The target is a TetR-like C-terminal domain-containing protein from Streptomyces.

Target sequence: MELEDTGDLRHDLVDYLVVLADLLSTTTGRAMQRVIQSARENPEVALPVNRIFEQRLASLQQVVDHAVARGELPPVDGYFLAEMLTGPVHLYVSRGLHPFTRAEAERITDVVLAGPRHTAG

Starting minibinder: SDELKKIPGYKDLLAIARFIFKKAKNSEEDVPEYLKKEYDIDVDEDDSDEEILEKIFLKVLDYFSV

Structure prediction before any mutation:
Amino acid sequence: MELEDTGDLRHDLVDYLVVLADLLSTTTGRAMQRVIQSARENPEVALPVNRIFEQRLASLQQVVDHAVARGELPPVDGYFLAEMLTGPVHLYVSRGLHPFTRAEAERITDVVLAGPRHTAG
Amino acid sequence: SDELKKIPGYKDLLAIARFIFKKAKNSEEDVPEYLKKEYDIDVDEDDSDEEILEKIFLKVLDYFSV
Repeated sequence: MELEDTGDLRHDLVDYLVVLADLLSTTTGRAMQRVIQSARENPEVALPVNRIFEQRLASLQQVVDHAVARGELPPVDGYFLAEMLTGPVHLYVSRGLHPFTRAEAERITDVVLAGPRHTAG
Repeated sequence: SDELKKIPGYKDLLAIARFIFKKAKNSEEDVPEYLKKEYDIDVDEDDSDEEILEKIFLKVLDYFSV
């Protein structure tokens, strides 16, 4: 996973979402989504698929947790925040109505980060 | 190969690769054609099963590395 932790949380999260969207938009990315969807009906891959997704989110969770530790965010559930960041990207790409650009990644990131920052006050 | 076994999640990635290969074999299509069409995986017609599985594994690894 090429998620960087530069100490600038917003920048790091925006960069990650752009990379994720590019990955999901490839021919291989679409094919792997079909494998993932079929896993529910195929026990031999259901747990392997789930464990791999947990590993993907763990890196993002760590970046969020580091930002909390350095005071850039108030205490927040890093796993939940990671899900809120990545879920919209999957939905956006799956609909295919508009190109996913850095502007969309910025808007998602800003919305998701506004929640913890607002409620900390 | 042995270096691949050191990758975090190797066993889980291999299980996914084996699942893809099994689907390809069961598809009633030519395996190289199925893998190219459905997964954008290039294999040679002379590849052994081990070589095909490794190529599928590397594609799975690339997808889950982000």

All structures and outcomes here are computed, and none has been measured by experiment.

## Round 1: D12Y and L13W

In the binder's second helix, D12 forms a salt bridge with target R51 and lies against P48 and I52, which its neighbor L13 also touches. Is the D12Y/L13W variant predicted to bind more strongly or more weakly than the starting design?

Prediction: More weakly, so the start remains the incumbent. Y12 adds target L47 but cannot form the salt bridge, and W13 still reaches only I52. The lost charge pair may matter, though either change could be responsible.

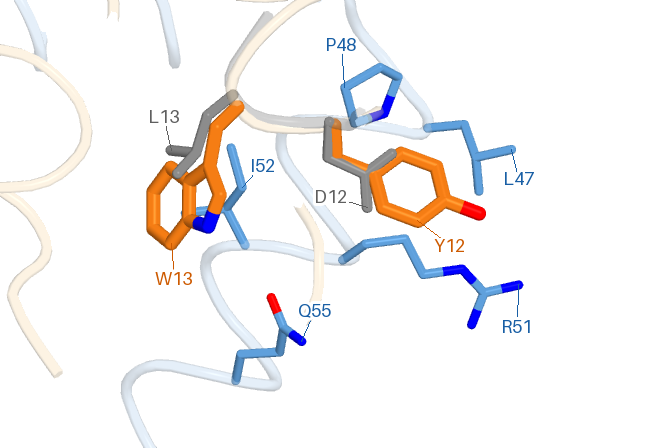
D12Y and L13W beside target P48, R51 and I52, with old side chains in gray, new ones in orange and target residues in blue. Each close-up shows one of several predicted models, with close polar atoms joined by dashes; the description keeps to bonds found in a majority of the models.

## Round 2: I20V

Binder I20, in helix 2, rests on target M32 and V35. How would you describe the expected impact of I20V on binding?

Prediction: Negligible, most likely, and the incumbent stays. One carbon shorter, valine leaves M32 and only grazes V35, suggesting that these contacts contribute little.

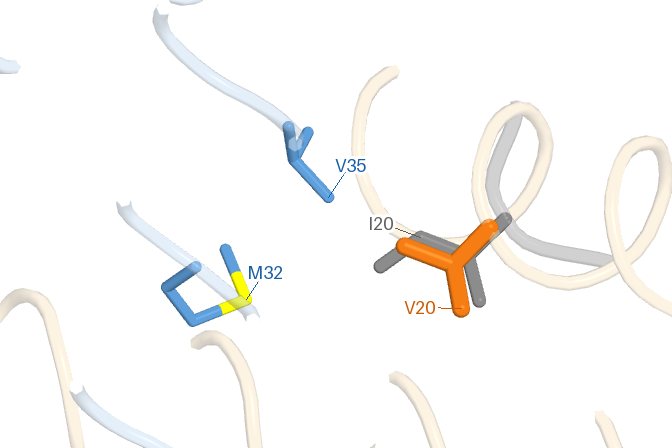
I20V with target M32 and V35.

## Round 3: E29D

Binder E29 sits in a loop with no lasting target contact. Is E29D an upgrade?

Prediction: No, more of a sidegrade, and it is not kept. Aspartate preserves the charge and likewise stays clear of the target.

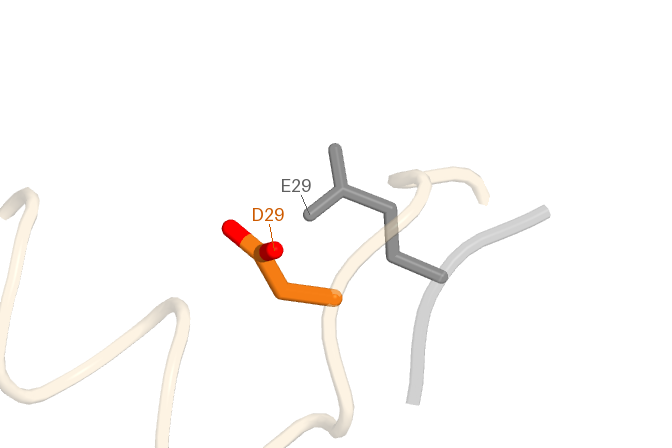
E29D, with no target residue near enough to draw.

## Round 4: D40F

Binder D40, in the loop after helix 3, touches target T27. Would you expect the D40F variant to bind less or more avidly than the incumbent?

Prediction: More avidly, and it becomes the incumbent. F40 covers target T27 and R30, while binder Y63 gains target T28 and A31. A ring probably suits the threonine methyl and the arginine's carbon stem better than a carboxylate does.

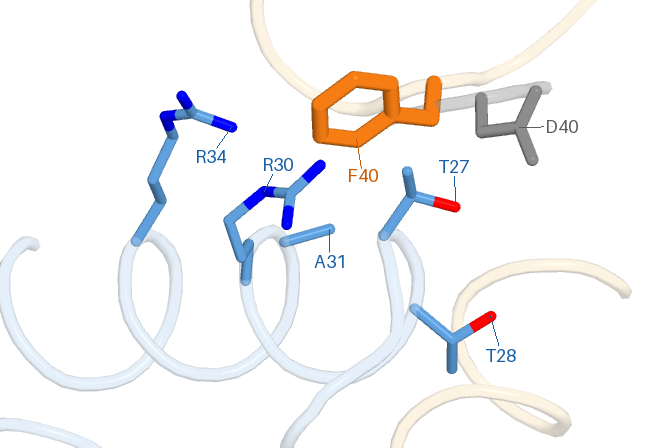
D40F among target T27, T28, R30 and A31.

## Round 5: I16W

Binder I16, in helix 2, sits against target P48 and V49. Which better describes the modelled I16W variant: a stronger binder than the incumbent, or a weaker one?

Prediction: A far weaker one, so I16 stays. Tryptophan reaches target M32, V35, I36 and V49 but leaves P48, and binder Y63 loses target T28 and A31. The large ring may wedge the surfaces out of register, despite touching more residues.

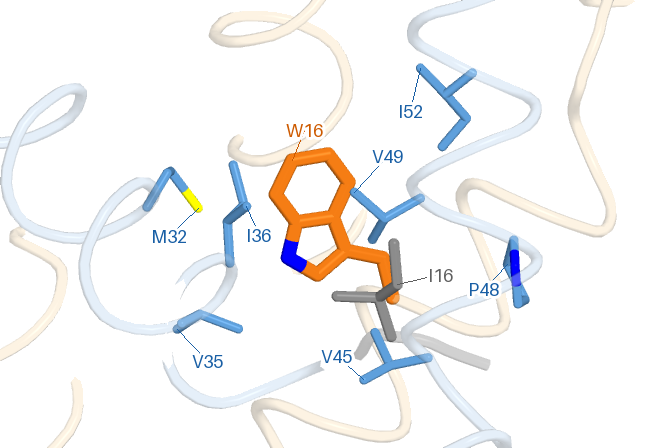
I16W among target M32, V35, I36, P48 and V49.

## Round 6: I16V and F19Y

Binder I16 meets target P48 and V49, and a turn along, binder F19 meets target S38, N42, E44 and V45. What impact should I16V with F19Y have on predicted binding?

Prediction: Next to none, and neither is kept. V16 makes only glancing contacts, while Y19 hydrogen-bonds to target S38 and N42 and stays on V45. A loss and a gain may cancel, or both changes may be neutral.

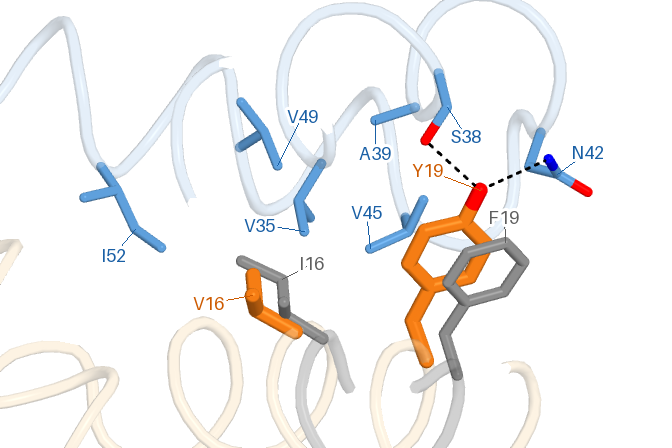
I16V and F19Y near target S38, N42, V45 and V49.

## Round 7: K22R and Y39L

Binder K22, in helix 2, only brushes target E44, and binder Y39, in helix 3, leans on target V35. Is K22R with Y39L an upgrade?

Prediction: Yes, an upgrade, and both carry forward. R22 forms a salt bridge with target E44, and L39 settles against target A31, M32 and V35. Arginine's reach and leucine's compact hydrophobic shape are both plausible reasons, and the credit cannot be divided.

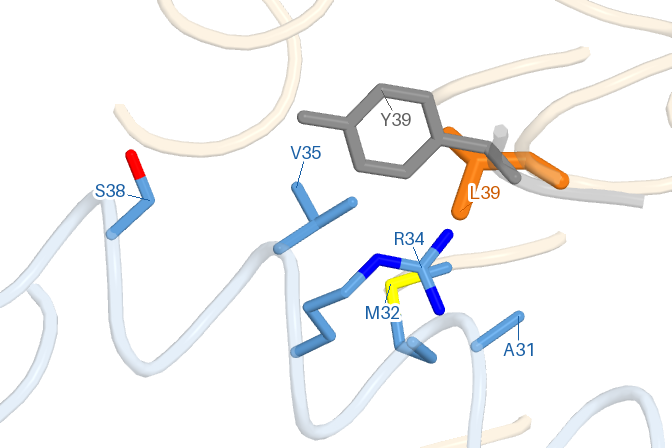
Y39L with target A31, M32 and V35.

## Round 8: L39W and F64Y

Binder L39 contacts target A31, M32 and V35, while binder F64, in helix 4, nestles against target I36, I52 and F53. Is the L39W/F64Y variant expected to bind less or more avidly?

Prediction: Much less avidly, so both are dropped. W39 keeps leucine's partners, but Y64 gives up target I36 and F53, touching I52 and R56 instead. A hydroxyl may be unwelcome in that hydrophobic patch, though the bulk of W39 could also be at fault.

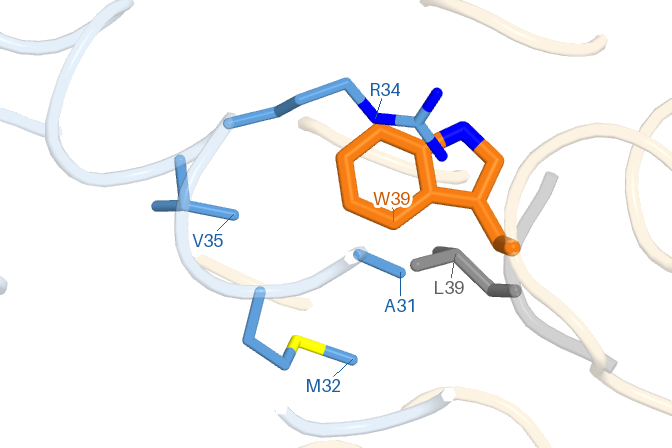
L39W with target A31, M32 and V35.

## Round 9: K5E and V60F

Binder K5, in helix 1, has no steady partner on the target, and binder V60, in helix 4, just grazes target M32. Do K5E and V60F make a stronger or a weaker predicted binder?

Prediction: A stronger one, and it takes over as incumbent. F60 lies against target M32 and I36, while binder L39 withdraws from target A31 and M32. E5 makes no lasting contact, so filling hydrophobic space with the ring is the likelier explanation, although neither change is tested alone.

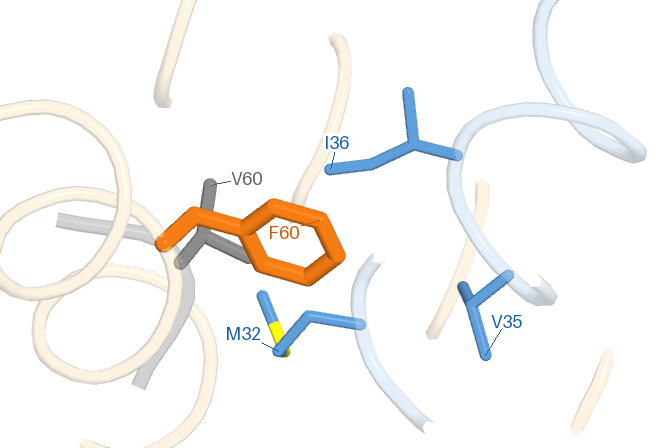
V60F with target M32, V35 and I36.

## Round 10: L39M

Binder L39 now rests on target V35 alone. How would you describe the expected impact of L39M?

Prediction: Strongly negative, most likely, so leucine stays. Methionine still touches V35, but backbone hydrogen bonds vanish from binder P8 and G9 to target Q55 and from binder V66 to target R56. The local contacts do not explain this; perhaps branched leucine holds the binder's shape better.

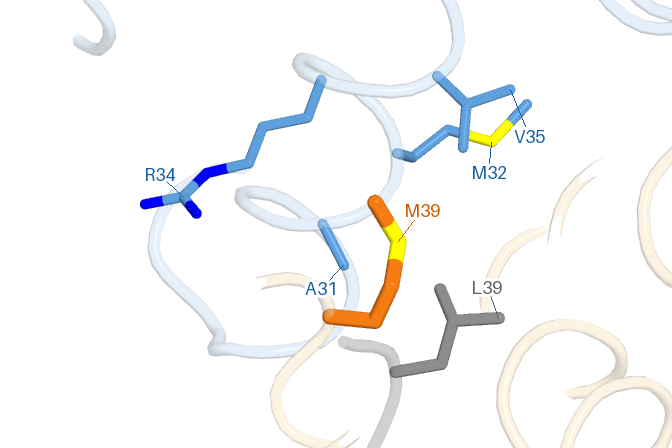
L39M near target A31, M32 and V35.

## Round 11: L13E

Binder L13 lies against target I52. Is L13E an upgrade?

Prediction: No, a large downgrade, and it is discarded. Glutamate still touches I52, but binder P8 and G9 lose their hydrogen bonds to target Q55. Placing a charge against a hydrophobic side chain is probably costly.

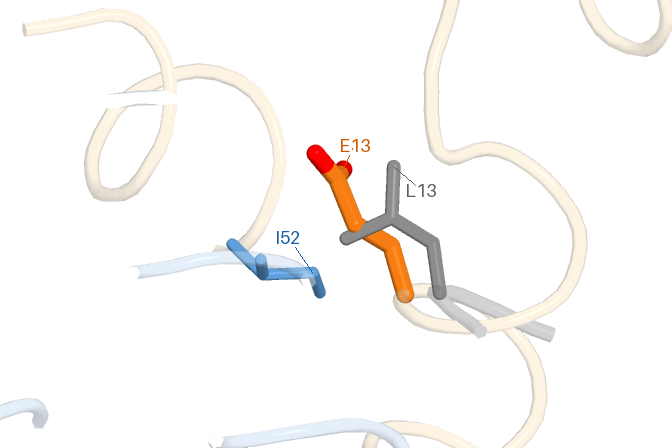
L13E with target I52.

## Round 12: F40W

Binder F40 now covers target T27, T28 and A31. Should the modelled F40W variant bind less or more avidly than the incumbent?

Prediction: Far less avidly, so F40 stays. Tryptophan trades target T28 for R30 and R34, and across the interface binder L13 leaves target I52 and the bonds to target Q55 disappear. The larger ring may tilt the binder.

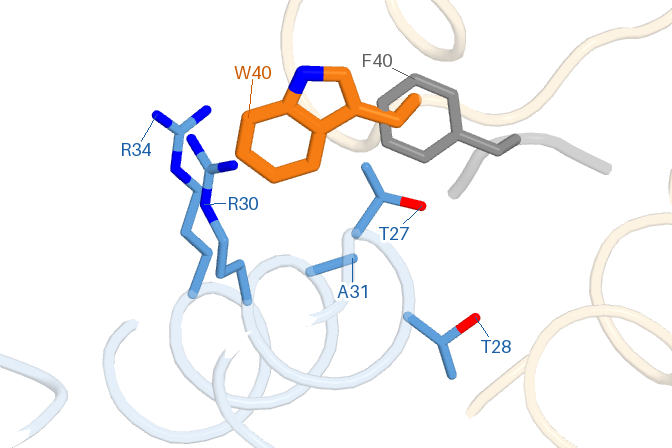
F40W among target T27, T28, R30, A31 and R34.

## Round 13: L39G and V66I

Binder L39 touches target V35. The binder's last residue, V66, rests on target L20 and L23 and makes backbone hydrogen bonds with target Y16 and R56. Is the L39G/V66I variant predicted to be a stronger binder or a weaker one?

Prediction: A much weaker one, and the incumbent stands. G39 leaves V35, and neighboring F40 loses target T27 and T28. I66 touches target Y16, V19, L20 and L23 but lacks both hydrogen bonds. Glycine may loosen helix 3, or isoleucine may displace the tail.

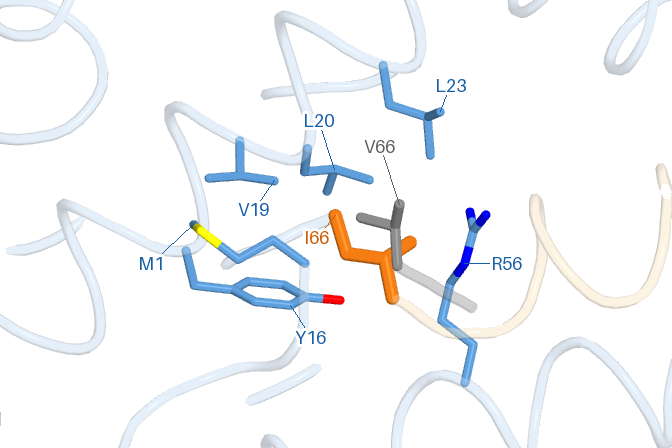
V66I with target Y16, V19, L20, L23 and R56.

## Round 14: D12I and R22N

Binder D12 and R22 form salt bridges with target R51 and E44, respectively. What is the expected impact of D12I with R22N?

Prediction: Severely negative, most likely, and neither is kept. No reliable bound arrangement emerges, so new contacts cannot be described. Removing both charge pairs plausibly leaves helix 2 poorly anchored.

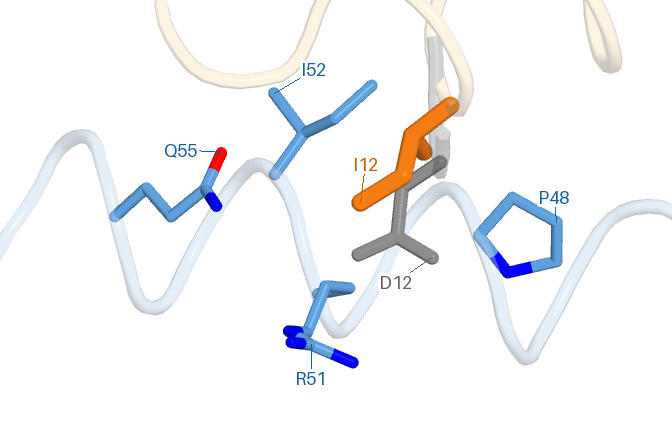
D12I near target P48, R51 and I52.

## Round 15: Y63F

Binder Y63, in helix 4, sits among target L23, L24, M32 and I36, with a backbone hydrogen bond to target R56. Is Y63F an upgrade?

Prediction: No, a steep downgrade, so tyrosine stays. F63 keeps that bond but exchanges target I36 for G29 and Q33, while binder K23 loses its hydrogen bond to target S38. The hydroxyl may help position the ring, but it has no evident bonding partner, so the size of the loss is unexplained.

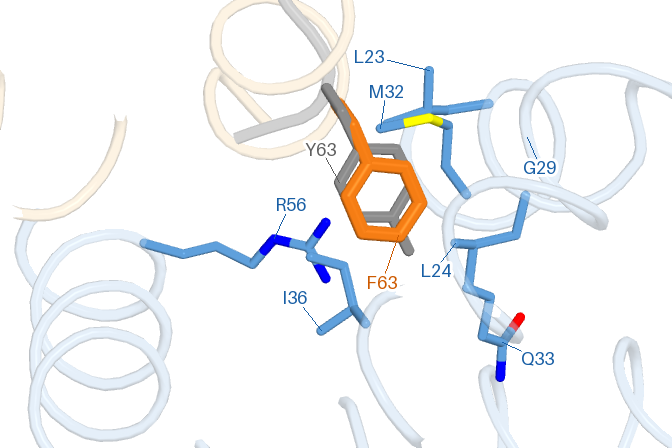
Y63F among target L23, L24, M32, I36 and R56.

## Round 16: D12S and L13T

Binder D12 pairs with target R51 and touches P48 and I52, and binder L13 also meets I52. Would you expect the D12S/L13T variant to bind less or more avidly?

Prediction: Much less avidly, and both are dropped. S12 keeps P48 and I52 but loses R51, and T13 scarcely reaches I52. Lost charge pairing and thinner hydrophobic cover could each contribute.

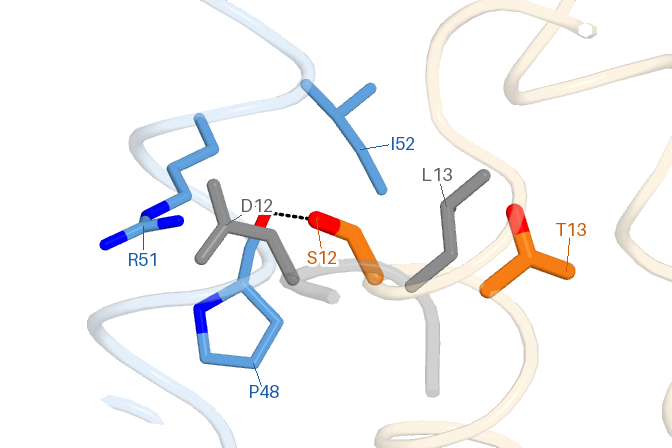
D12S and L13T with target P48, R51 and I52.

## Round 17: F19L

Binder F19 now lies against target A39, N42 and V45. Does F19L give a stronger or a weaker modelled binder?

Prediction: A far weaker one, so F19 stays. The variant has no dependable placement on the target. Since tyrosine is tolerated here alongside I16V, the site probably needs a flat six-membered ring, which leucine cannot supply.

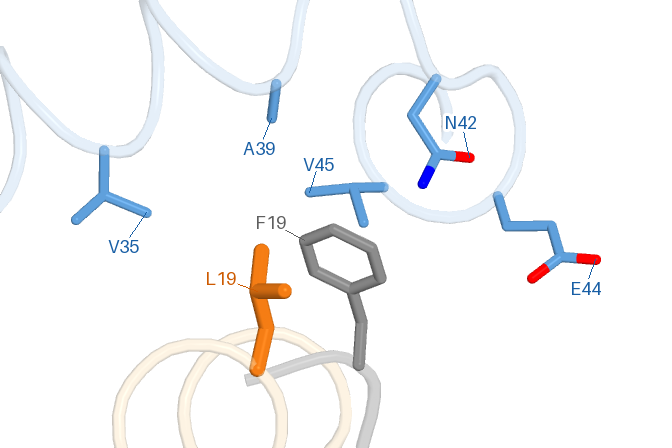
F19L near target A39, N42 and V45.

## Round 18: F40A and K59W

Binder F40 covers target T27, T28 and A31, and binder K59, in helix 4, touches target M32. How should F40A with K59W affect predicted binding?

Prediction: Negatively, most likely, and the incumbent holds. A40 only brushes T28, while W59 contacts T28 and M32. The new ring apparently fails to make up for the one removed, though it may carry a cost of its own.

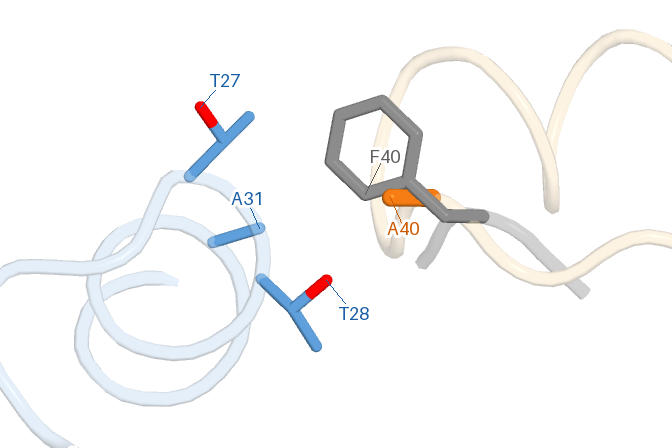
F40A with target T27, T28 and A31.

## Round 19: P8V and F19W

Binder P8, in the loop before helix 2, makes a backbone hydrogen bond to target Q55, and binder F19 meets target A39, N42 and V45. Is P8V with F19W an upgrade?

Prediction: No, a major downgrade, and neither is kept. V8 touches Q55, but both it and G9 lack the hydrogen bond. W19 spreads onto target S38 and E44, and binder K23 loses its bond to S38. Proline may be needed to shape the loop, or tryptophan may be too large.

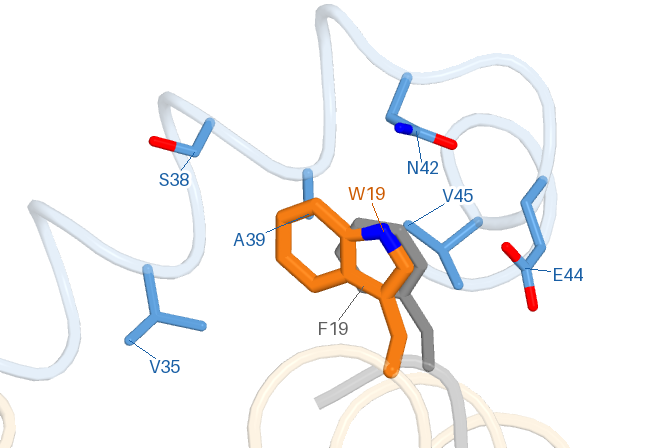
F19W among target S38, A39, N42, E44 and V45.

## What the target wants

The best design is the incumbent from round 9, which carries K5E, K22R, Y39L, D40F and V60F. It is predicted to bind far better than the start, with a confidently modelled interface.

Final sequence: SDELEKIPGYKDLLAIARFIFRKAKNSEEDVPEYLKKELFIDVDEDDSDEEILEKIFLKFLDYFSV

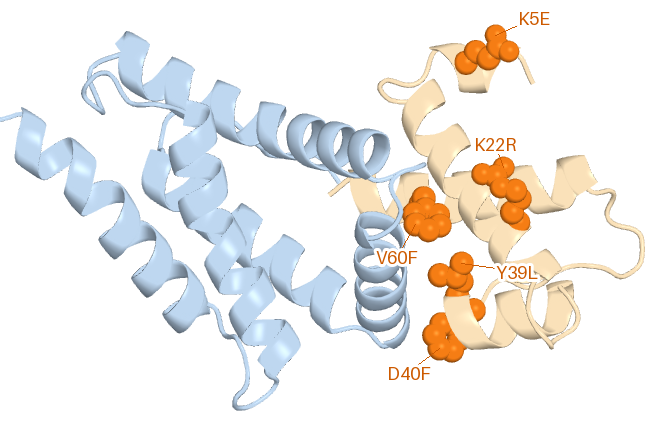
The final complex, with the target in pale blue, the binder in pale orange and side chains that differ from the start as orange spheres.

The predictions favor a hydrophobic center with a ring cluster from the binder's helix 4: F60 on target M32 and I36, Y63 on target L23, L24, M32 and I36, and F64 on target I36, I52 and F53. Binder F40 extends the cover to target T27, T28 and A31, and leucine is the preferred residue at binder position 39, against target V35.

Along helix 2, they favor leucine at 13 against target I52, a modest branched side chain at 16 near target P48 and V49, and phenylalanine, or possibly tyrosine, at 19 by target N42 and V45. Charge pairs flank these, joining binder D12 to target R51 and binder R22 to target E44. Backbone hydrogen bonds from binder P8 and G9 to target Q55, and from the binder's tail to target R56, also seem worth preserving.

The predictions disfavor tryptophan at binder positions 16 and 40, glutamate at 13, leucine at 19, methionine at 39 and phenylalanine at 63. Every variant that replaces D12 also fares worse, though always alongside a second change. Conservative changes at 20 and 29 make little computed difference. Overall, the models favor side chains that fit their site without disturbing the rest of the interface, and extra contacts alone are a poor guide.